Q: Which surface of the target, a glutaredoxin from Enterobacterales, does this antibody Fv cover?

The target sequence is: MQIFDKIKKQINNNHVILYMKGNPKNPQCGFSDRTVKIILFYKIKFTYIDVLKNPDIRKYLPKYANWPTFPQLWVNKELIGGYDILYTLHNNGQLKNILNFKNII

The starting design is: VH: QVQLQQSGPELVRPGVSVKISCKGSGHDLTRSHIHWVRQSHVKSLEWIGVIYPRFGLANYNQRFKGKATMTVDKSSSTAYLELARLTSEDSAIYYCSRRLPEGEYYTAYWGQGTTLTVSS VL: DIMLTQSPLSLPVSLGDQASISCRSSQGLTDIFGDTILEWYLQKPGQSPKLLIYKASDRASGVPDRFSGSGSGTDFILKISRVEAEDLGVYYCFQMFRMPYTFGGGTKLEIK

Predicted starting complex, target first:
């Protein structure tokens, strides 16, 4: 399937990729806004996809990931989670290790 | 509608272990973190810990380290709380709770509770 | 550990009264986004706790607007503008700012 191959390629080719509503400069929902701000705290290189401008991804990524909501943070080909999980990992000091800081900007 | 079904009440002798289950009805537990909380007559609500099923991380309240072990069986969508070396002080109602990220709102769901009685 | 101290322990009311419940934290609960990570729960007899308020002031889904939360820093208040019979039970504040997460001791709202 062409859309699942596109999603797989995005995740495989980008060590840290964030699927969000809006973009980092103009987030379009509160969870996307908060999530990107957490990621920006670590000053790492990451890719984003605005699912409002990519309706095929918005429709099919939830099925591909078995994860129904946005944002979705993917690191090293694995789904880490959305805002709630990232916030807790950040607050507890565990998110730094998950992001694999070898790729610091 | 109701997301979490817990195993039934337990009456046990001191010194044994018990394993309480919390099954997600119609939904995959790996989509959220799972909290365990207990409520006793002597102490009010106490947070035991949280487990993140997708990547197997758990954080325990220090008071329950060595007492409690949290696990998840992804295939059955069931979370477990194992309590070791039980004493009468462990008699309480034990709850599982999960939160789902849903758009702009948090939703918090609680199981019905599992009553544990440790006889003296 | 962060301690939450609720007052009063018991709050007798008549139906239709306004009620106010206090929660004091041993330290501030404000995160890097300026949100206060404090929740309020109601537990009715024989039931699990039910979320009323999160972020100190935001009502959870389905919670009537007669419930309001306020406060910042270390002092927080849950207000019920007109008490109804379904509001009776024990109210708990709960912080998720720093592990271990902790509850207040509870405030019983009961008929006078």
């Amino acid at each position: 399937m062409q859309i699942f191959d596109k999603i797989k390629k995005q995740i495989n080719n980008n060590h840290v990729i964030l699927y969000m509503k809006g973009n980092p400069k103009n987030p379009q929902c509160g969870f996307s806004d908060r999530t990107v701000k957490i990621i920006l705290f670590y000053k790492i290189k990451f890719t984003y996809i605005d699912v409002l401008k990519n309706p095929d991804i918005r429709k099919y990524l939830p099925k591909y990931a078995n994860w129904p909501t946005f944002p979705q943070l993917w690191v090293n080909k694995e789904l880490i989670g959305g805002y709630d999980i990232l916030y807790t990992l950040h607050n507890n000091g565990q998110l730094k290790n998950i992001l694999n800081f070898k790729n610091i900007i | 509608q109701v997301q979490l079904q817990q195993s039934g009440p337990e009456l046990v002798r001191p010194g044994v272990s018990v394993k309480i289950s919390c099954k997600g009805s119609g939904h995959d537990l790996t989509r959220s973190h799972i909290h365990w909380v207990r409520q006793s007559h002597v102490k009010s609500l106490e947070w035991i810990g949280v487990i993140y099923p997708r990547f197997g991380l758990a954080n325990y309240n220090q008071r329950f380290k060595g007492k409690a072990t949290m696990t998840v069986d992804k295939s059955s969508s069931t979370a477990y709380l194992e309590l070791a070396r039980l004493t009468s002080e462990d008699s309480a109602i034990y709850y599982c709770s999960r939160r789902l990220p849903e758009g702009e709102y948090y939703t918090a769901y609680w199981g019905q509770g599992t009553t544990l009685t440790v006889s003296s | 550990d962060i301690m939450l101290t609720q007052s009063p322990l018991s709050l007798p009311v008549s139906l239709g009264d306004q009620a106010s419940i206090s929660c004091r934290s041993s330290q501030g609960l404000t995160d890097i986004f300026g949100d206060t990570i404090l929740e309020w729960y109601l537990q009715k007899p024989g039931q699990s706790p039910k979320l009323l308020i999160y972020k100190a002031s935001d009502r959870a889904s389905g919670v009537p607007d007669r419930f309001s939360g306020s406060g910042s820093g270390t002092d927080f208040i849950l207000k019920i503008s007109r008490v109804e019979a379904e509001d009776l039970g024990v109210y708990y504040c709960f912080q998720m700012f720093r592990m271990p997460y902790t509850f207040g001791g509870g405030t019983k709202l009961e008929i006078k």

A: It covers a largely helical face and the neighbouring strand and loop. The heavy chain meets a hydrophobic patch around target Ile80, Ile85, Leu89 and Ile98, while the light chain reaches target Arg34, Lys37, Ile38, Tyr87 and Asn91. Numbering runs sequentially along each chain, without an antibody numbering scheme. All structures and binding effects here are predictions, so experiments might show otherwise.

Q: With the start as our working design, what does heavy-chain E102K + light-chain F33T do?

A: Predicted binding is reduced. Light-chain Phe33 rests against target Arg34, Lys37 and Ile38, a surface threonine probably covers less well. Heavy-chain Glu102 has no stable contact, but its charge reversal could also matter. The mutant cannot be placed reliably on the target.

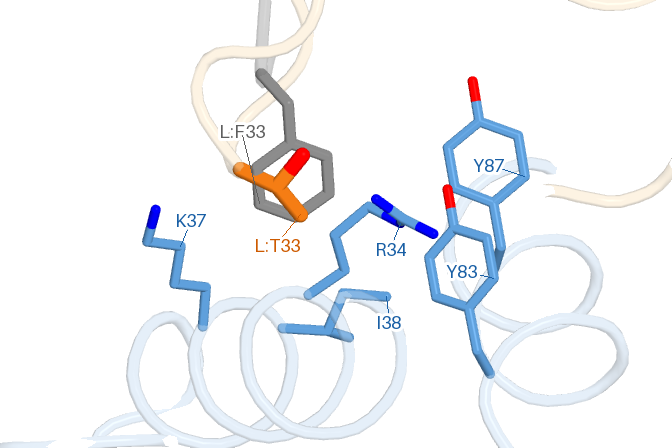
Light-chain F33T is shown near target Arg34, Lys37 and Ile38, with the old side chain gray, the new one orange and target residues blue. These views use one predicted model apiece and draw its polar contacts as dashes; the text goes by what most predictions agree on, which may be fewer bonds.

Q: What about light-chain F33V + F97L?

A: The predicted effect is strongly negative, and the binding geometry is uncertain. Light-chain Phe97 hydrogen-bonds to target Asn91 through its backbone, which leucine could also do. That suggests the lost ring at position 33 as the cause, though neither substitution is tested alone.

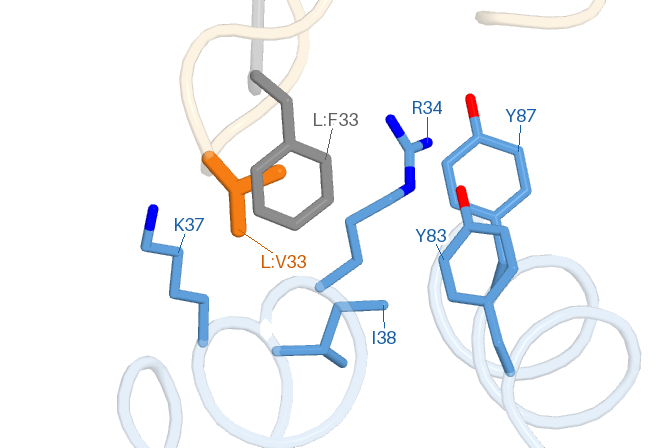
Light-chain F33V is shown with target Arg34, Lys37 and Ile38.

Q: And swapping aromatics, with heavy-chain Y105F + light-chain F33Y?

A: This scores far below the working design and yields no dependable structure. Heavy-chain Tyr105 has no consistent target contact to lose. Tyrosine at light-chain position 33 keeps the ring but adds a hydroxyl, which may be hard to accommodate against the target helix.

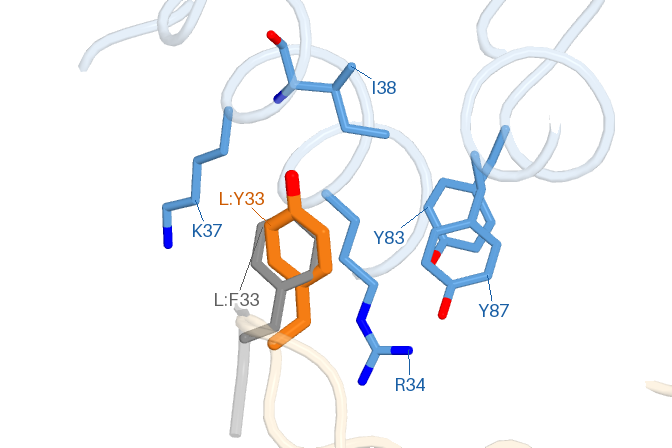
Light-chain F33Y appears beside target Ile38, Tyr83 and Tyr87.

Q: How does heavy-chain L57I + E102D fare?

A: Predicted binding is essentially unchanged, so neither substitution is kept. Heavy-chain Leu57 lies against target Ile98, whereas isoleucine only grazes Gln94 and Ile98. Unlike the glutamate, heavy-chain Asp102 hydrogen-bonds to target Trp67, Thr69 and the Tyr83 backbone. Looser packing, or the cost of stripping water from a carboxylate, may offset those bonds.

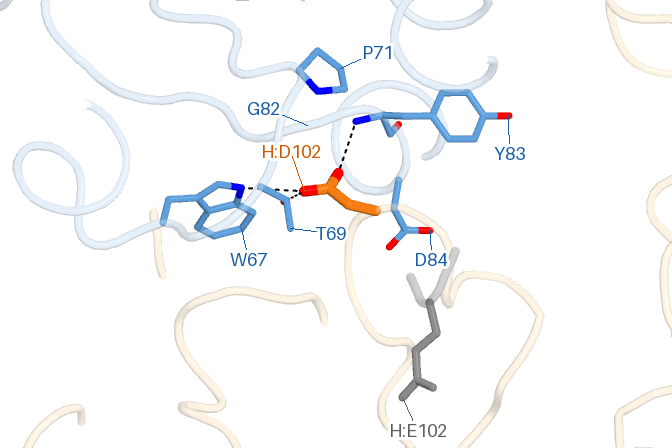
Heavy-chain E102D is shown near target Trp67, Thr69 and Tyr83, with the old binder overlaid on the new pose.

Q: What happens with heavy-chain R54Y + light-chain F33K?

A: It is predicted to weaken binding greatly. Heavy-chain Arg54 originally leans on target Leu79, and the new contacts are unresolved. Lysine at light-chain position 33 would bring positive charge beside target Arg34 and Lys37, so repulsion is plausible.

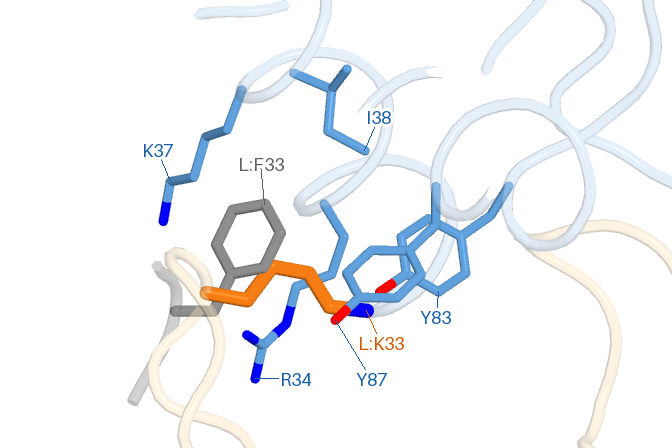
Light-chain F33K is overlaid on the earlier pose beside target Arg34 and Lys37.

Q: And heavy-chain E104L + light-chain F33I?

A: The mutant scores below the working design, with no trustworthy placement. Heavy-chain Glu104 only brushes target Phe31. Isoleucine keeps light-chain position 33 hydrophobic, but its branched shape may be a poor substitute for a flat ring.

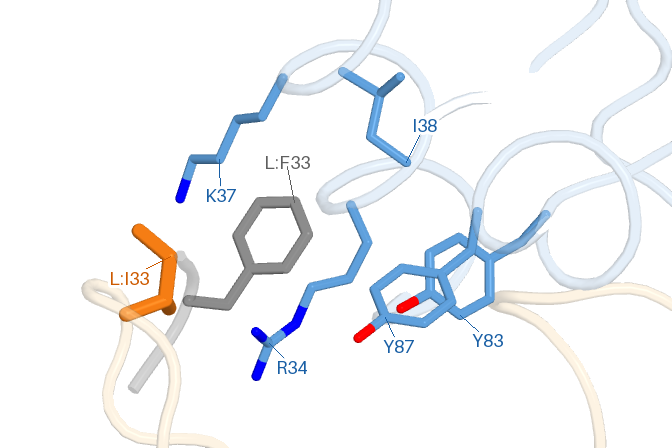
Light-chain F33I is overlaid on the earlier pose near target Arg34, Lys37 and Ile38.

Q: What does light-chain D35W + I37G do?

A: It is predicted to be very damaging. Light-chain Asp35 forms a salt bridge with target Arg34, which tryptophan cannot make. Light-chain Ile37 lightly contacts target Tyr87, and glycine might loosen the binder's loop, although the modelled complex is too uncertain to tell.

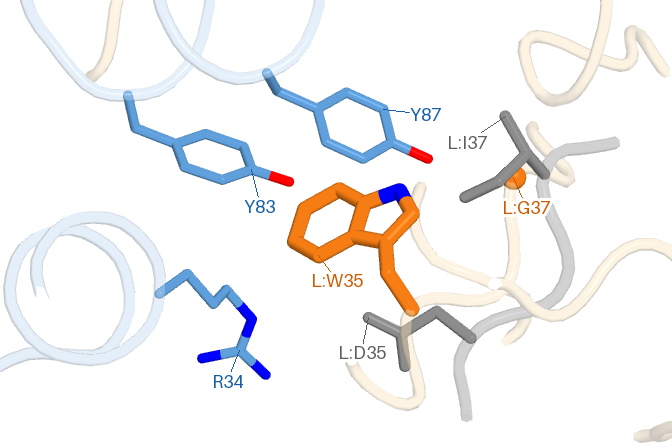
Light-chain D35W + I37G is shown with target Arg34, Tyr83 and Tyr87.

Q: What about heavy-chain Y52R + G103K?

A: The pair is predicted to be tolerated, without a gain, and is not carried forward. Heavy-chain Tyr52 sits against target Thr88; arginine hydrogen-bonds to it and contacts Ile85. Heavy-chain Lys103, like the glycine, just skims target Phe31. Meanwhile, heavy-chain Phe55 trades target Leu89 for Trp67, Leu79 and Gly81.

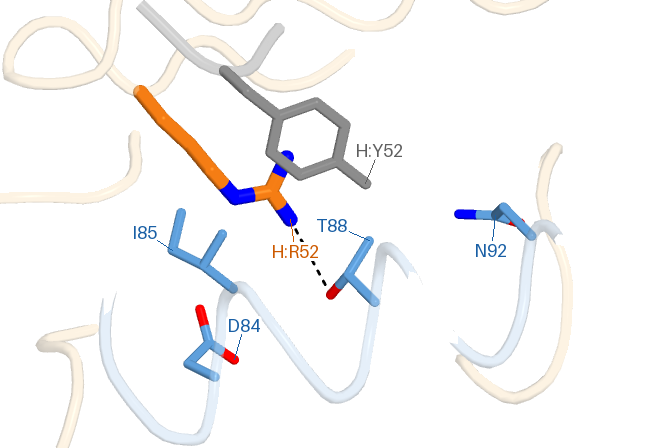
Heavy-chain Y52R appears with target Ile85 and Thr88.

Q: And heavy-chain Y52F + light-chain D35N?

A: The predicted effect is negative, with no clear binding arrangement. Phenylalanine keeps the ring that meets target Thr88, while asparagine removes the charge that pairs with target Arg34. Losing that salt bridge is a plausible cause, consistent with the D35W mutant.

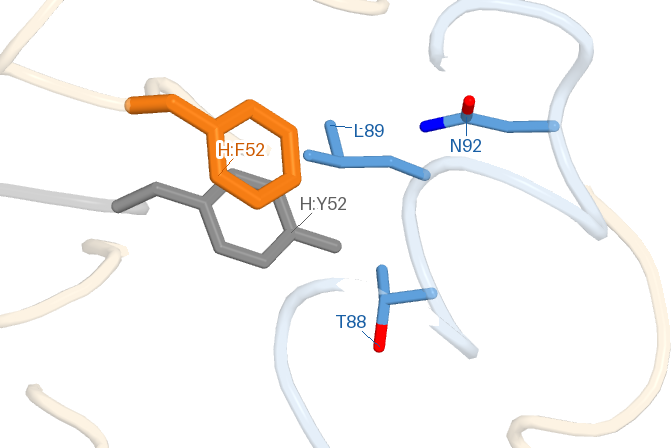
Heavy-chain Y52F is shown beside target Thr88, Leu89 and Asn92.

Q: How does heavy-chain T30E + light-chain F33R compare?

A: Predicted binding is sharply reduced, so the start remains the working design. Heavy-chain Thr30 has only marginal contact with target Trp67. Arginine at light-chain position 33 may be repelled by target Arg34 and Lys37, though no reliable structure shows this.

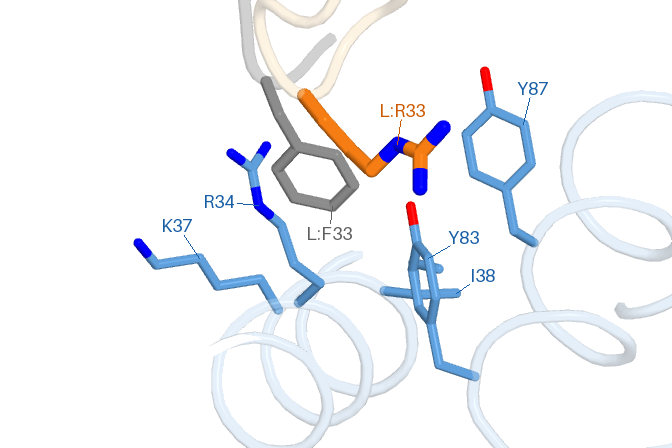
Light-chain F33R is overlaid on the earlier pose near target Arg34 and Lys37.

Q: What comes of heavy-chain L57V + light-chain M99V?

A: It is predicted to strengthen binding greatly and becomes the working design. Heavy-chain residue 57 shifts from target Ile98 to Gln94, and light-chain residue 99 eases away from target Asn92. Heavy-chain Tyr52 leaves target Thr88 to contact Ile85 and hydrogen-bond to the Ile80 backbone. Heavy-chain His33 gains target Leu89, while heavy-chain Phe55 loses Ile85 and Leu89. The smaller side chains may let the heavy chain settle differently, but neither can be credited alone.

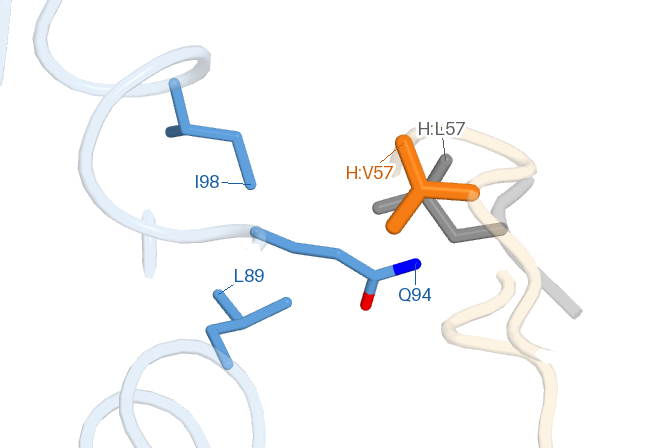
Heavy-chain L57V is shown with target Leu89, Gln94 and Ile98.

Q: On that background, what does heavy-chain P101A + light-chain D31S do?

A: It scores far below the working design, and its contacts cannot be assigned. Light-chain Asp31 lies against target Tyr87 and hydrogen-bonds to it; serine may be too short for this. Heavy-chain Pro101 hardly reaches target Asp84, but may help hold its own loop in shape.

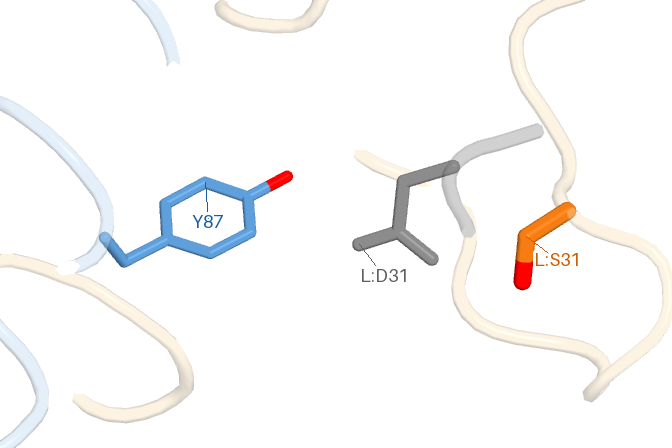
Light-chain D31S is overlaid on the earlier pose beside target Tyr87.

Q: And heavy-chain Y52E + V57S?

A: The predicted effect is strongly negative, leaving the geometry in doubt. Heavy-chain Tyr52 bonds to the target Ile80 backbone and lies over Ile85 and Leu89, a hydrophobic setting that probably disfavors glutamate. Serine may also give up the valine's packing against target Gln94.

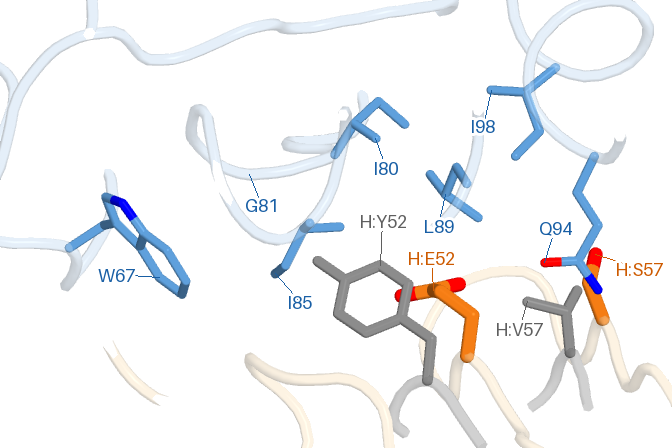
Heavy-chain Y52E + V57S appears with target Ile80, Ile85, Leu89 and Gln94.

Q: What about heavy-chain Y52M + F55W?

A: Predicted binding is greatly reduced. Heavy-chain Met52 contacts target Ile85 and Thr88 but lacks the hydrogen bond to Ile80. Heavy-chain Trp55 meets target Leu79 and Ile80, where phenylalanine meets Ile80 and Ile98. Heavy-chain His33 also leaves target Ile85, Thr88 and Leu89 for Asp84. Either substitution could be disturbing the fit over the hydrophobic patch.

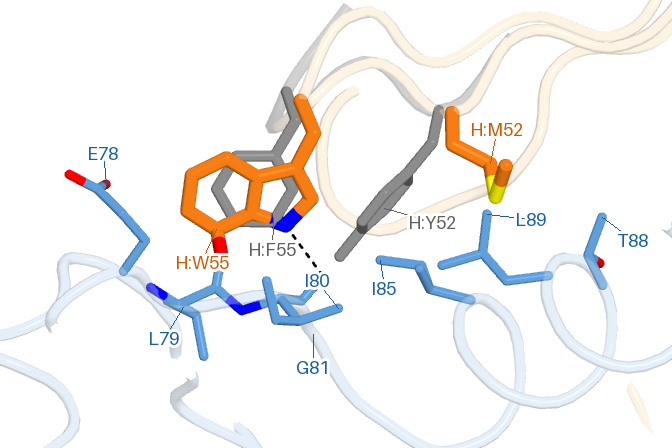
Heavy-chain Y52M + F55W is shown near target Leu79, Ile80 and Ile85, with the old binder overlaid on the new pose.

Q: How does heavy-chain H33F + light-chain I32M fare?

A: Predicted binding is improved, and both substitutions join the working design. Heavy-chain Phe33 touches target Ile85, Thr88 and Leu89 just as histidine does, but its nonpolar ring may suit them better. Light-chain Met32 grazes target His90, where isoleucine has no lasting contact. Light-chain Arg98 replaces light-chain Tyr101 in hydrogen-bonding to target Asn91, while heavy-chain Tyr52 loses target Leu89. Each substitution's share is unknown.

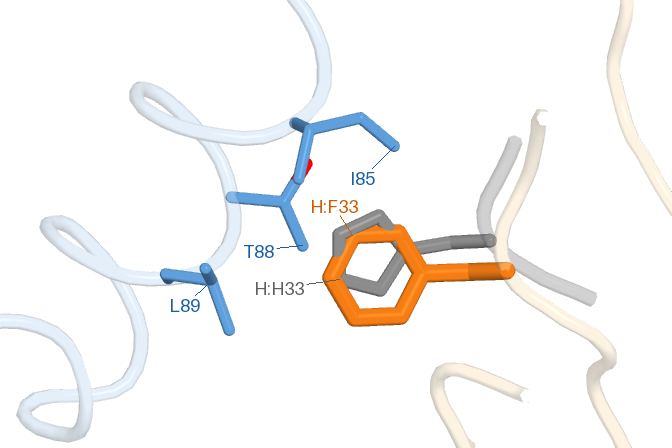
Heavy-chain H33F is shown against target Ile85, Thr88 and Leu89.

Q: And heavy-chain F55L + Y105P?

A: This is predicted to be advantageous, and both are kept. Heavy-chain Phe55 by now contacts only target Ile80, whereas leucine reaches Ile98 too. Neither residue at heavy-chain position 105 steadily contacts the target, yet heavy-chain Glu102 gains contact with target Phe31 and Gly82 and a hydrogen bond to the Tyr83 backbone. Proline may reshape that loop, though its effect cannot be separated from leucine's.

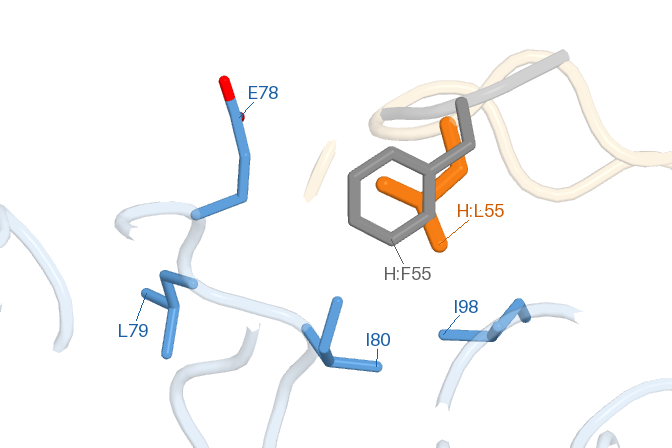
Heavy-chain F55L appears with target Leu79, Ile80 and Ile98.

Q: Which design is best overall?

A: The one carrying heavy-chain H33F + F55L + L57V + Y105P and light-chain I32M + M99V. Its predicted binding is far above that of the start, and its interface is modelled with confidence.

Its sequence is: VH: QVQLQQSGPELVRPGVSVKISCKGSGHDLTRSFIHWVRQSHVKSLEWIGVIYPRLGVANYNQRFKGKATMTVDKSSSTAYLELARLTSEDSAIYYCSRRLPEGEPYTAYWGQGTTLTVSS VL: DIMLTQSPLSLPVSLGDQASISCRSSQGLTDMFGDTILEWYLQKPGQSPKLLIYKASDRASGVPDRFSGSGSGTDFILKISRVEAEDLGVYYCFQMFRVPYTFGGGTKLEIK

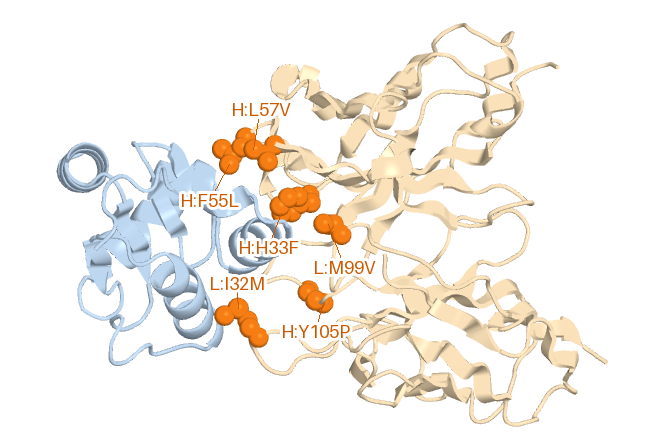
The final complex is shown with the target pale blue, the binder pale orange and side chains that differ from the start as orange spheres.

Q: What does this target want from a binder?

A: The predictions favor well-fitted nonpolar groups over its hydrophobic patch: heavy-chain Phe33 on target Ile85, Thr88 and Leu89, and heavy-chain Leu55 on Ile80 and Ile98. Alongside sit a compact heavy-chain Val57 against target Gln94 and heavy-chain Tyr52, which bonds to the Ile80 backbone. Heavy-chain Glu102 engages the backbone of target Tyr83 and Asp84, despite the latter's like charge.

On the light chain, they favor Phe33 against target Arg34, Lys37, Ile38, Tyr83 and Tyr87, an acidic Asp35 for target Arg34, and Asp31 hydrogen-bonding to target Tyr87. They argue against replacing that phenylalanine, even with tyrosine, removing either aspartate, or putting glutamate or methionine at heavy-chain position 52 once its bond to the target backbone forms. Because every mutant pairs substitutions, these preferences for single positions remain inferences.